Interviewer: What are we looking at, and how does the starting design sit?

Designer: The target is an ester cyclase from Nocardia, possibly one domain of it: MQQEQNKATFKLLHDVVGTGDTELISKTIHEITQPDAILNVPFPVDHPGAAGLEQIMRAFVTGYPDIKLDVVDMIAEGDKVVGRTVVTGTNDGAFLGRPATGKAVRYNEIFIMRFTDGRIAEVWGVADTLTQLIQLGVVTL
The binder is a nanobody, numbered sequentially along its chain: EVQLVESGGGLVQTGDSLRLSCAASGSDFSFESRAWFRQAPGKQRELVARVYREDRIFYADFAKVRFTISRDTAKQTVYLQMSSLRPEDTAVYYCAVNEKLRLYWGQGTQVTVSS

Backbone model:
């Protein structure tokens, strides 16, 4: 029951970002995330908790107005959910201080979320940023 | 083979309107993301507007008020309606499509706005 609800919450976060509706994204993140949640994430954040998670998701929506976060696999054990997400989008806006490229991306992420009382309490994860940056033409191997 | 052909450019006066068209062929782009970019002399090519696969629309700040992007999926054609044109809108306008992580460009159509 609780593990299935935690998986549903993990998916809800990713689905709501894909709407591009910043009001809905903000409301949802603050409802499902502990205000003091710990964010061990590969993105710059200025705040812990829901505010930090919202900052990250807004940066992605700004850089990729058509972003989709397709959760393709989830495993739950105890109070944790691990999910693999395929990220797609078109870099039409500025992203992390770099100008838009107009190029599309498709890459994997893996994130672990720990839940308390049905809300996100801690996040760890990695994103295939190398593939992303190659697709944007920022990095050439 | 993918082909994008822009048309509708020309010389116009400040305050005029102009409608650009871009027809796509060589693949089925009926639902692909379609965009307009522009490049003024000596400047980098910049996004003007995009219509995404789900029909959401994105405009660059300079275009939000004066330009409208639309498409006719049956004709595989994307349009840019430009109004209240100004001399700083003078540029070559390119249409673009993203397909399978590739960005394809048309040859461009010149828009010149005289004072």
């Amino acid at each position: 029951m609780q593990q299935e609800q935690n998986k549903a919450t993990f998916k809800l976060l990713h689905d709501v970002v894909g709407t591009g509706d910043t009001e809905l994204i903000s409301k949802t993140i603050h409802e499902i995330t502990q205000p003091d949640a710990i964010l061990n994430v590969p993105f710059p954040v200025d705040h812990p908790g829901a505010a930090g998670l919202e900052q990250i998701m807004r940066a992605f929506v700004t850089g990729y107005p058509d972003i989709k976060l397709d959760v393709v696999d989830m495993i739950a054990e105890g109070d944790k959910v691990v999910g693999r997400t395929v990220v797609t989008g078109t870099n039409d806006g500025a992203f992390l201080g770099r100008p838009a490229t107009g190029k599309a991306v498709r890459y994997n992420e893996i994130f672990i979320m720990r839940f308390t009382d049905g809300r996100i309490a801690e996040v760890w994860g990695v994103a295939d940023t190398l593939t992303q940056l190659i697709q944007l033409g920022v990095v050439t191997l | 083979e993918v082909q994008l052909v822009e048309s509708g450019g020309g010389l116009v006066q400040t305050g005029d309107s102009l409608r650009l068209s871009c027809a796509a062929s060589g693949s089925d782009f009926s639902f692909e993301s379609r965009a307009w970019f522009r490049q003024a002399p000596g400047k980098q090519r910049e996004l003007v507007a995009r219509v995404y696969r789900e029909d959401r629309i994105f405009y660059a700040d300079f275009a939000k008020v004066r330009f409208t992007i639309s498409r006719d999926t049956a004709k595989q054609t994307v349009y840019l309606q430009m109004s209240s044109l100004r001399p700083e809108d003078t540029a070559v306008y390119y249409c673009a499509v993203n397909e399978k992580l590739r960005l394809y460009w048309g040859q461009g159509t010149q828009v010149t706005v005289s004072s």
A structure prediction model's interface score is the basis for every effect described here, so structures and outcomes alike are computed, not measured, and whether any version really binds is unknown.

In the starting model, the binder covers target loops around P65, D66, D92 and P99, and a strand running from G102 to V105. From CDR2, R50 forms a salt bridge with target D92, packs on T90 and D92, and hydrogen-bonds to the backbone of G102. Y52 and F58, also in CDR2, pack around P65, while R56 hydrogen-bonds to that proline's backbone. From CDR3, N98 hydrogen-bonds to the backbone of G102, and L101 packs on A104, V105 and R106. Framework L47 rests on D92.

Interviewer: Take Y52R with R56N, both in CDR2. Y52 packs on target P65 and D66 and hydrogen-bonds to D92; R56 holds the backbone of P65. Does this pair leave the binding affinity intact?

Designer: No, predicted affinity drops sharply, and the working design stays as it is. The model gives no trustworthy placement for the variant, so new contacts can't be read. One inference is that arginine, though it could meet the acidic residues, lacks tyrosine's aromatic ring for packing by P65. The two replacements can't be separated here.

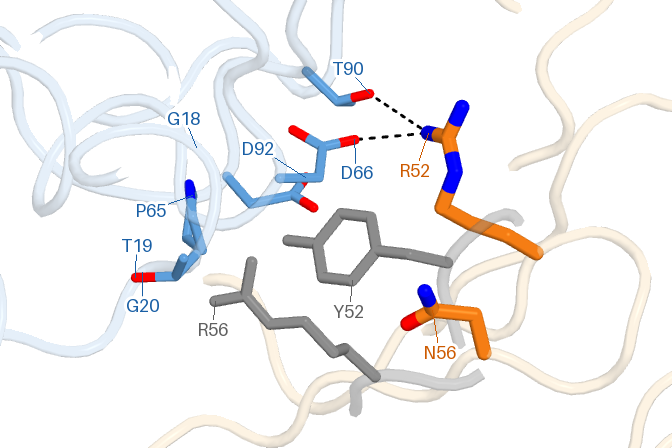
Y52R and R56N near target residues P65, D66, T90 and D92, with the old side chains in gray, the new ones in orange and the target's residues in blue. In every panel, a dashed line is a polar contact in that particular model; the description keeps to bonds found in a majority of the models.

Interviewer: Now Y52S in CDR2 with L101I in CDR3. The tyrosine has the contacts just described, and L101 packs on target A104, V105 and R106. Is this variant a stronger or weaker binder than the working design?

Designer: Much weaker, by prediction, so it is dropped. Again the modelled pose is too uncertain to show what the new residues touch. Serine is small and has no ring, so lost packing at 52 is a plausible factor, but the leucine changes too.

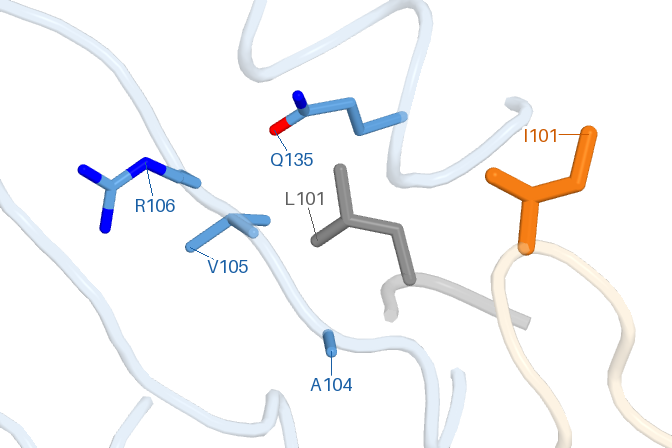
L101I beside target residues A104, V105, R106 and Q135.

Interviewer: R56K and N98R together? R56 reaches the backbone of P65 from CDR2, and N98 reaches the backbone of G102 from CDR3. Is that a gain-of-affinity combination?

Designer: No, it is predicted to reduce affinity by a large margin, and the working design is unchanged. There is no reliable interface to inspect. Lysine keeps the positive charge at 56, whereas arginine at 98 is much bulkier than asparagine and adds charge near target K103. That may hurt, though the pair doesn't prove it.

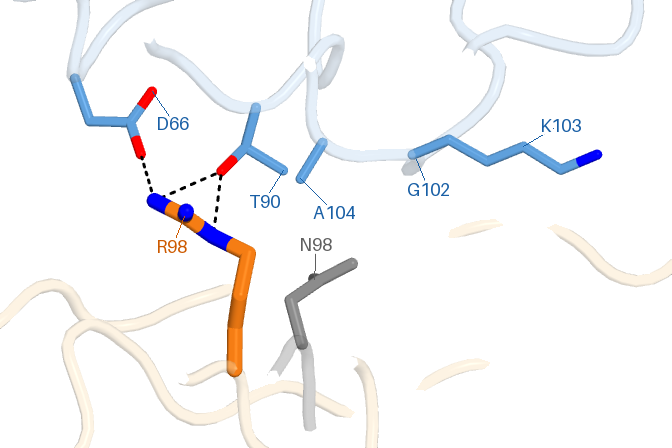
N98R near target residues D66, T90, G102, K103 and A104.

Interviewer: Y52V with R56N puts a small greasy residue where the tyrosine packs on P65 and D66 and bonds to D92, and again removes the arginine that holds P65's backbone. Does it weaken or strengthen the grip on the target?

Designer: Weakens it considerably, according to the model, so nothing is carried forward. The new contacts can't be assigned with confidence. Valine is hydrophobic but has neither a ring nor a polar group, so it can't replace both of tyrosine's roles. R56N remains a possible contributor.

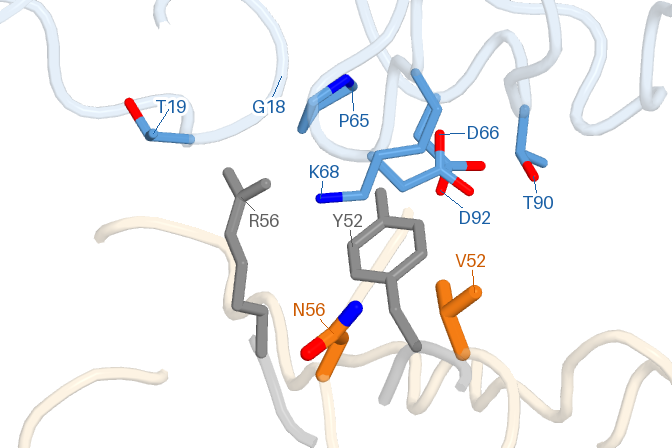
Y52V and R56N near target residues P65, D66, T90 and D92.

Interviewer: What about L101I alone? That leucine packs on A104, V105 and R106. Does the replacement leave affinity intact?

Designer: No, affinity is expected to drop, and the working design stands. The pose is unclear, so the contacts offer no direct explanation. Isoleucine is equally hydrophobic but branches differently, which suggests that side-chain shape matters here. The loss is smaller than when Y52S came along too, a hint that the serine adds harm of its own.

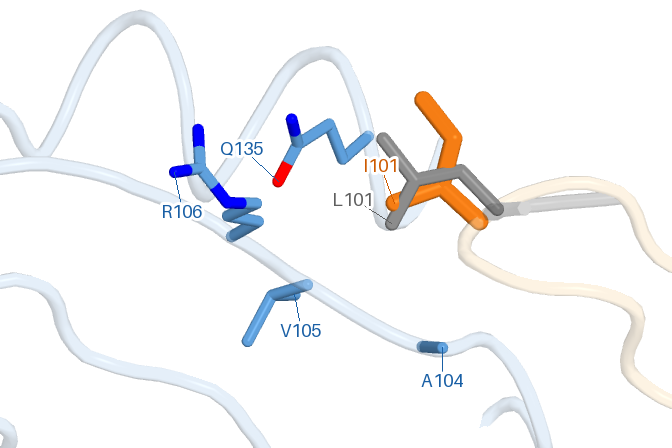
L101I, as a single replacement, beside target residues A104, V105, R106 and Q135.

Interviewer: R56S, also alone, trades the arginine that hydrogen-bonds to P65's backbone for a small polar residue. Stronger or weaker than the working design?

Designer: Stronger, by prediction, and it becomes the working design. S56 itself has no steady contact with the target. Elsewhere, Y52 now hydrogen-bonds to D66 instead of D92, framework Q44 packs on P99, and L103 packs on G102. R50 and F58 no longer pack on D92, though R50 keeps its salt bridge there. The arginine's bond looks dispensable, but whether the rearrangement causes the gain is uncertain.

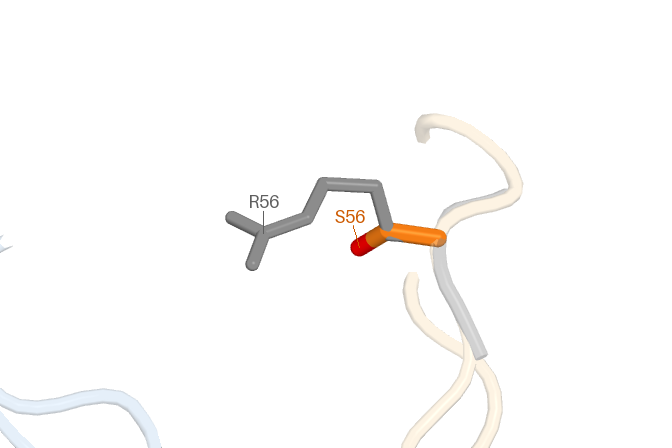
R56S, with the old binder laid onto the new pose; no target residue is close enough to be drawn.

Interviewer: Next, N98I in CDR3, replacing the asparagine that bonds to G102's backbone. Is it a gain-of-affinity substitution?

Designer: No, it is predicted to reduce affinity greatly, and R56S remains the working design. No dependable pose shows where the isoleucine goes. Its side chain can't form hydrogen bonds, so losing the link to G102 is the likely reason.

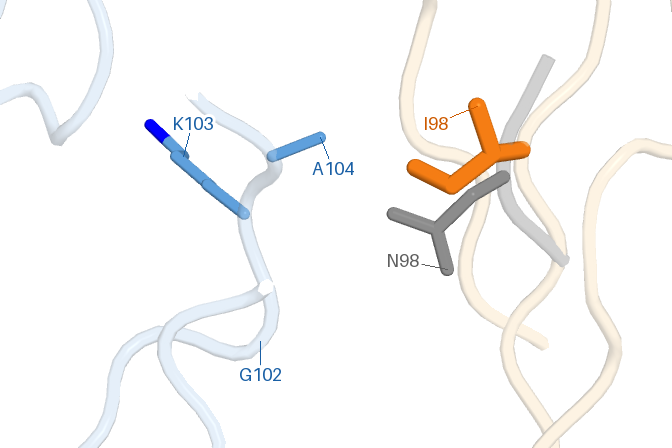
N98I, laid onto the earlier design's pose, near target residues G102, K103 and A104.

Interviewer: R50Q with Y52H alters two CDR2 residues. R50 packs on T90 and pairs with D92's charge, while Y52 packs on and hydrogen-bonds to D66. Would this weaken or strengthen the grip?

Designer: Weakens it, by a wide margin in the prediction, so both are left out. The modelled placement is too unsure to list contacts. Glutamine has no positive charge to offer D92, which probably matters, but the histidine's share is unresolved.

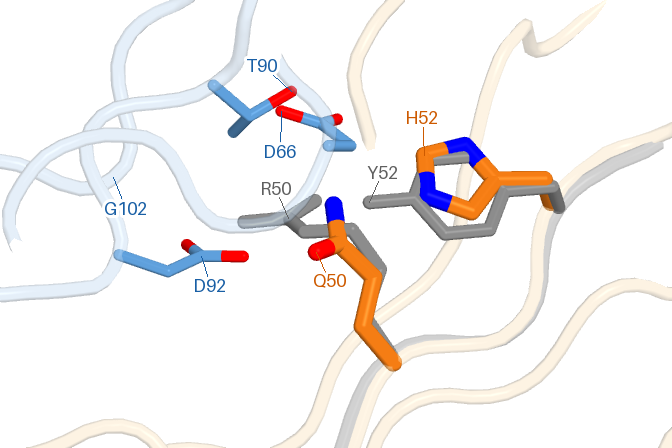
R50Q and Y52H, laid onto the earlier design's pose, near target residues D66, T90, D92 and G102.

Interviewer: L101Y puts a larger, aromatic side chain where leucine packs on A104 and V105. Is affinity left intact?

Designer: No, the computed affinity falls steeply, and the working design holds. We can't see reliable new contacts. Tyrosine may simply be too big for a spot that suits leucine.

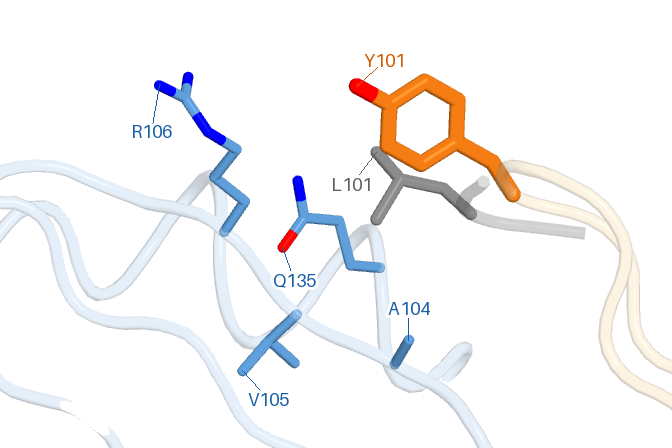
L101Y beside target residues A104, V105, R106 and Q135.

Interviewer: K100E and L103I, both in CDR3? K100 only grazes A104, while L103 packs on G102 and K103. Stronger or weaker?

Designer: Stronger, as predicted, so both join R56S in the working design. I103 keeps the packing on G102 and K103, and E100 makes no steady contact. Swapping a positive for a negative charge near target K103 may help, but neither replacement has been isolated.

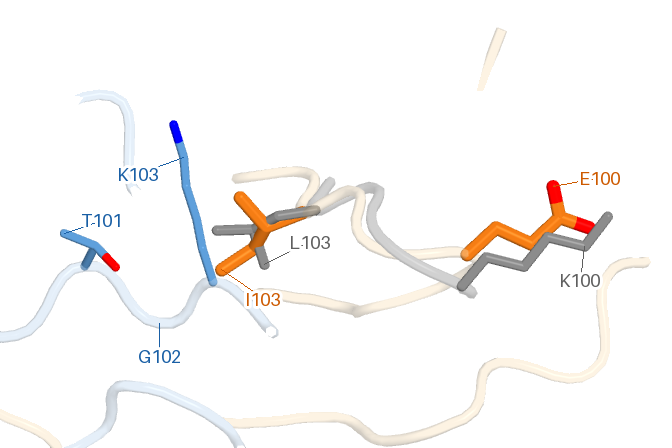
K100E and L103I near target residues T101, G102 and K103.

Interviewer: F58N replaces a CDR2 phenylalanine that packs on P65. Is it a gain of affinity?

Designer: No, the model expects reduced affinity, so F58 stays. Asparagine makes only slight contact with P65 and D92. It is smaller and polar, so the loss fits weaker hydrophobic packing against the proline.

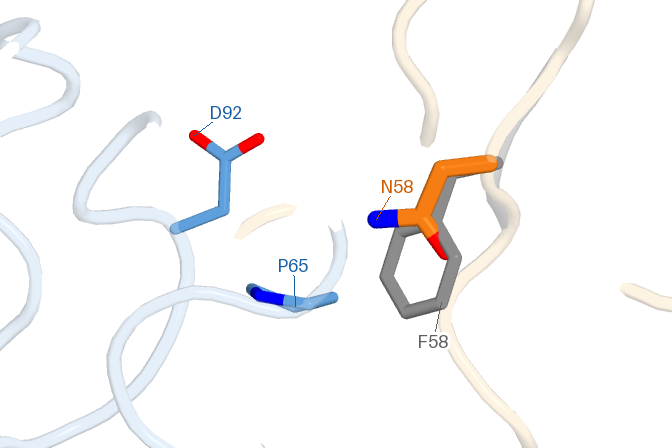
F58N near target residues P65 and D92.

Interviewer: R102D reverses a charge in CDR3, at a residue with no steady target contact. Weaker grip or stronger?

Designer: Stronger, in the prediction, and it is carried forward. D102 doesn't settle on the target either, and R50 even loses its packing on T90. The contacts don't explain the gain.

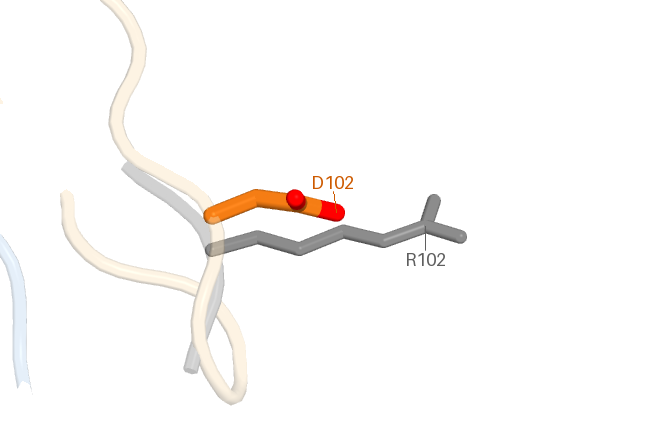
R102D, with no target residue close enough to be drawn.

Interviewer: Y52H returns, this time with L101I. The tyrosine packs on and hydrogen-bonds to D66; the leucine packs on A104. Is affinity intact?

Designer: No, it is predicted to drop, and the working design remains. H52 keeps both contacts with D66, while I101 only brushes A104 and Q135. R50 gains packing on T90 and D92 and a bond to G102's backbone, yet that doesn't compensate. The weaker packing at 101 is the likelier culprit, in line with L101I alone.

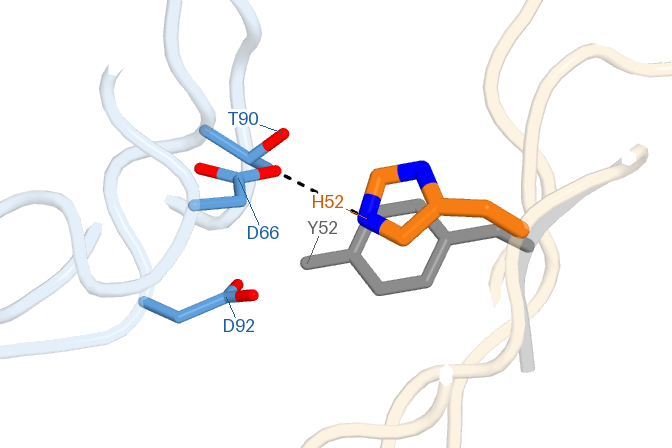
Y52H near target residues D66, T90 and D92.

Interviewer: And N98R with I103D? N98 bonds to G102's backbone, and I103 packs on G102 and K103. Stronger or weaker than the working design?

Designer: Much weaker, by prediction, so neither is kept. R98 keeps the G102 bond, adds one to T90, and packs on K103 and A104. R50 gains contacts too. But D103 hardly meets G102, and F37, Q44 and Y52 lose contacts with G102, P99 and D66. Replacing a hydrophobic residue with a charged one at 103 probably costs packing, though the arginine may share the blame.

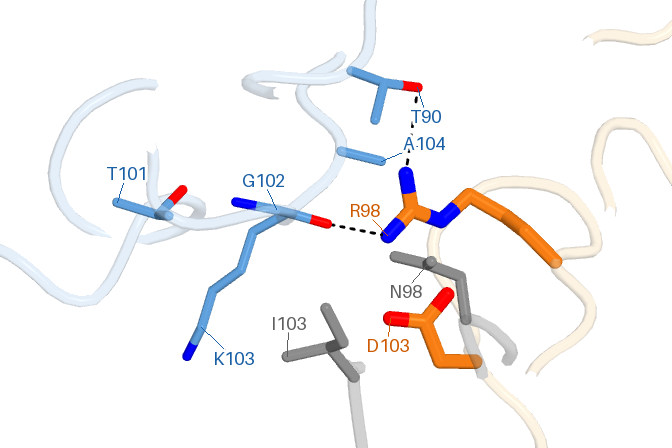
N98R and I103D near target residues T90, T101, G102, K103 and A104.

Interviewer: R50M with E100D? R50 holds the salt bridge to D92, and E100 barely reaches A104. Is this a gain of affinity?

Designer: No, a large loss is predicted, and the working design is kept. The pose is not dependable enough to read. Methionine can't pair with D92's charge, a probable reason, while E100D keeps the negative charge but is untested by itself.

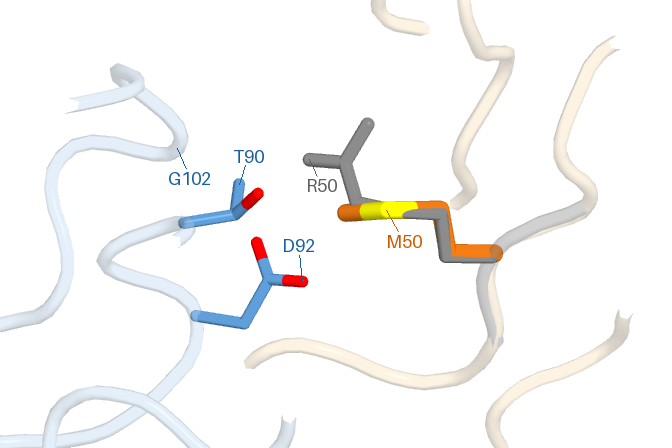
R50M, laid onto the earlier design's pose, near target residues T90, D92 and G102.

Interviewer: So where does the working design end up?

Designer: It carries R56S, K100E, L103I and R102D, and is predicted to be far better than the start, with a confidently modelled interface: EVQLVESGGGLVQTGDSLRLSCAASGSDFSFESRAWFRQAPGKQRELVARVYREDSIFYADFAKVRFTISRDTAKQTVYLQMSSLRPEDTAVYYCAVNEELDIYWGQGTQVTVSS

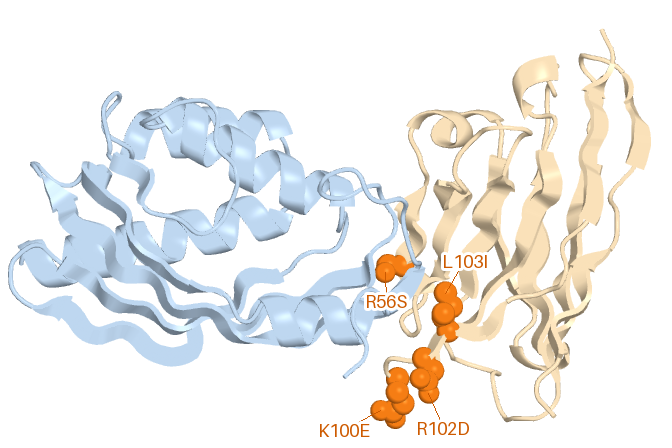
The whole final complex, with the target in pale blue, the binder in pale orange and the side chains that differ from the start as orange spheres.

Interviewer: What does this target want from a binder?

Designer: The predictions favor a positive charge at 50 to pair with D92; both uncharged replacements fail, though each has a partner. At 52 they favor tyrosine, whose ring and polar group serve P65 and D66. Arginine, serine and valine fare badly in pairs, and histidine remains unresolved. F58 should stay large and hydrophobic against P65.

In CDR3, keep asparagine at 98 for G102's backbone: isoleucine fails alone, and arginine fails in both pairs. Keep leucine at 101, since isoleucine and tyrosine each lose alone. At 103, a hydrophobic residue suits G102 and K103, and aspartate is best avoided. Position 56 needs no long reach, as serine does better than arginine. Negative charge is favored at 102, and perhaps at 100, although direct contacts don't show why.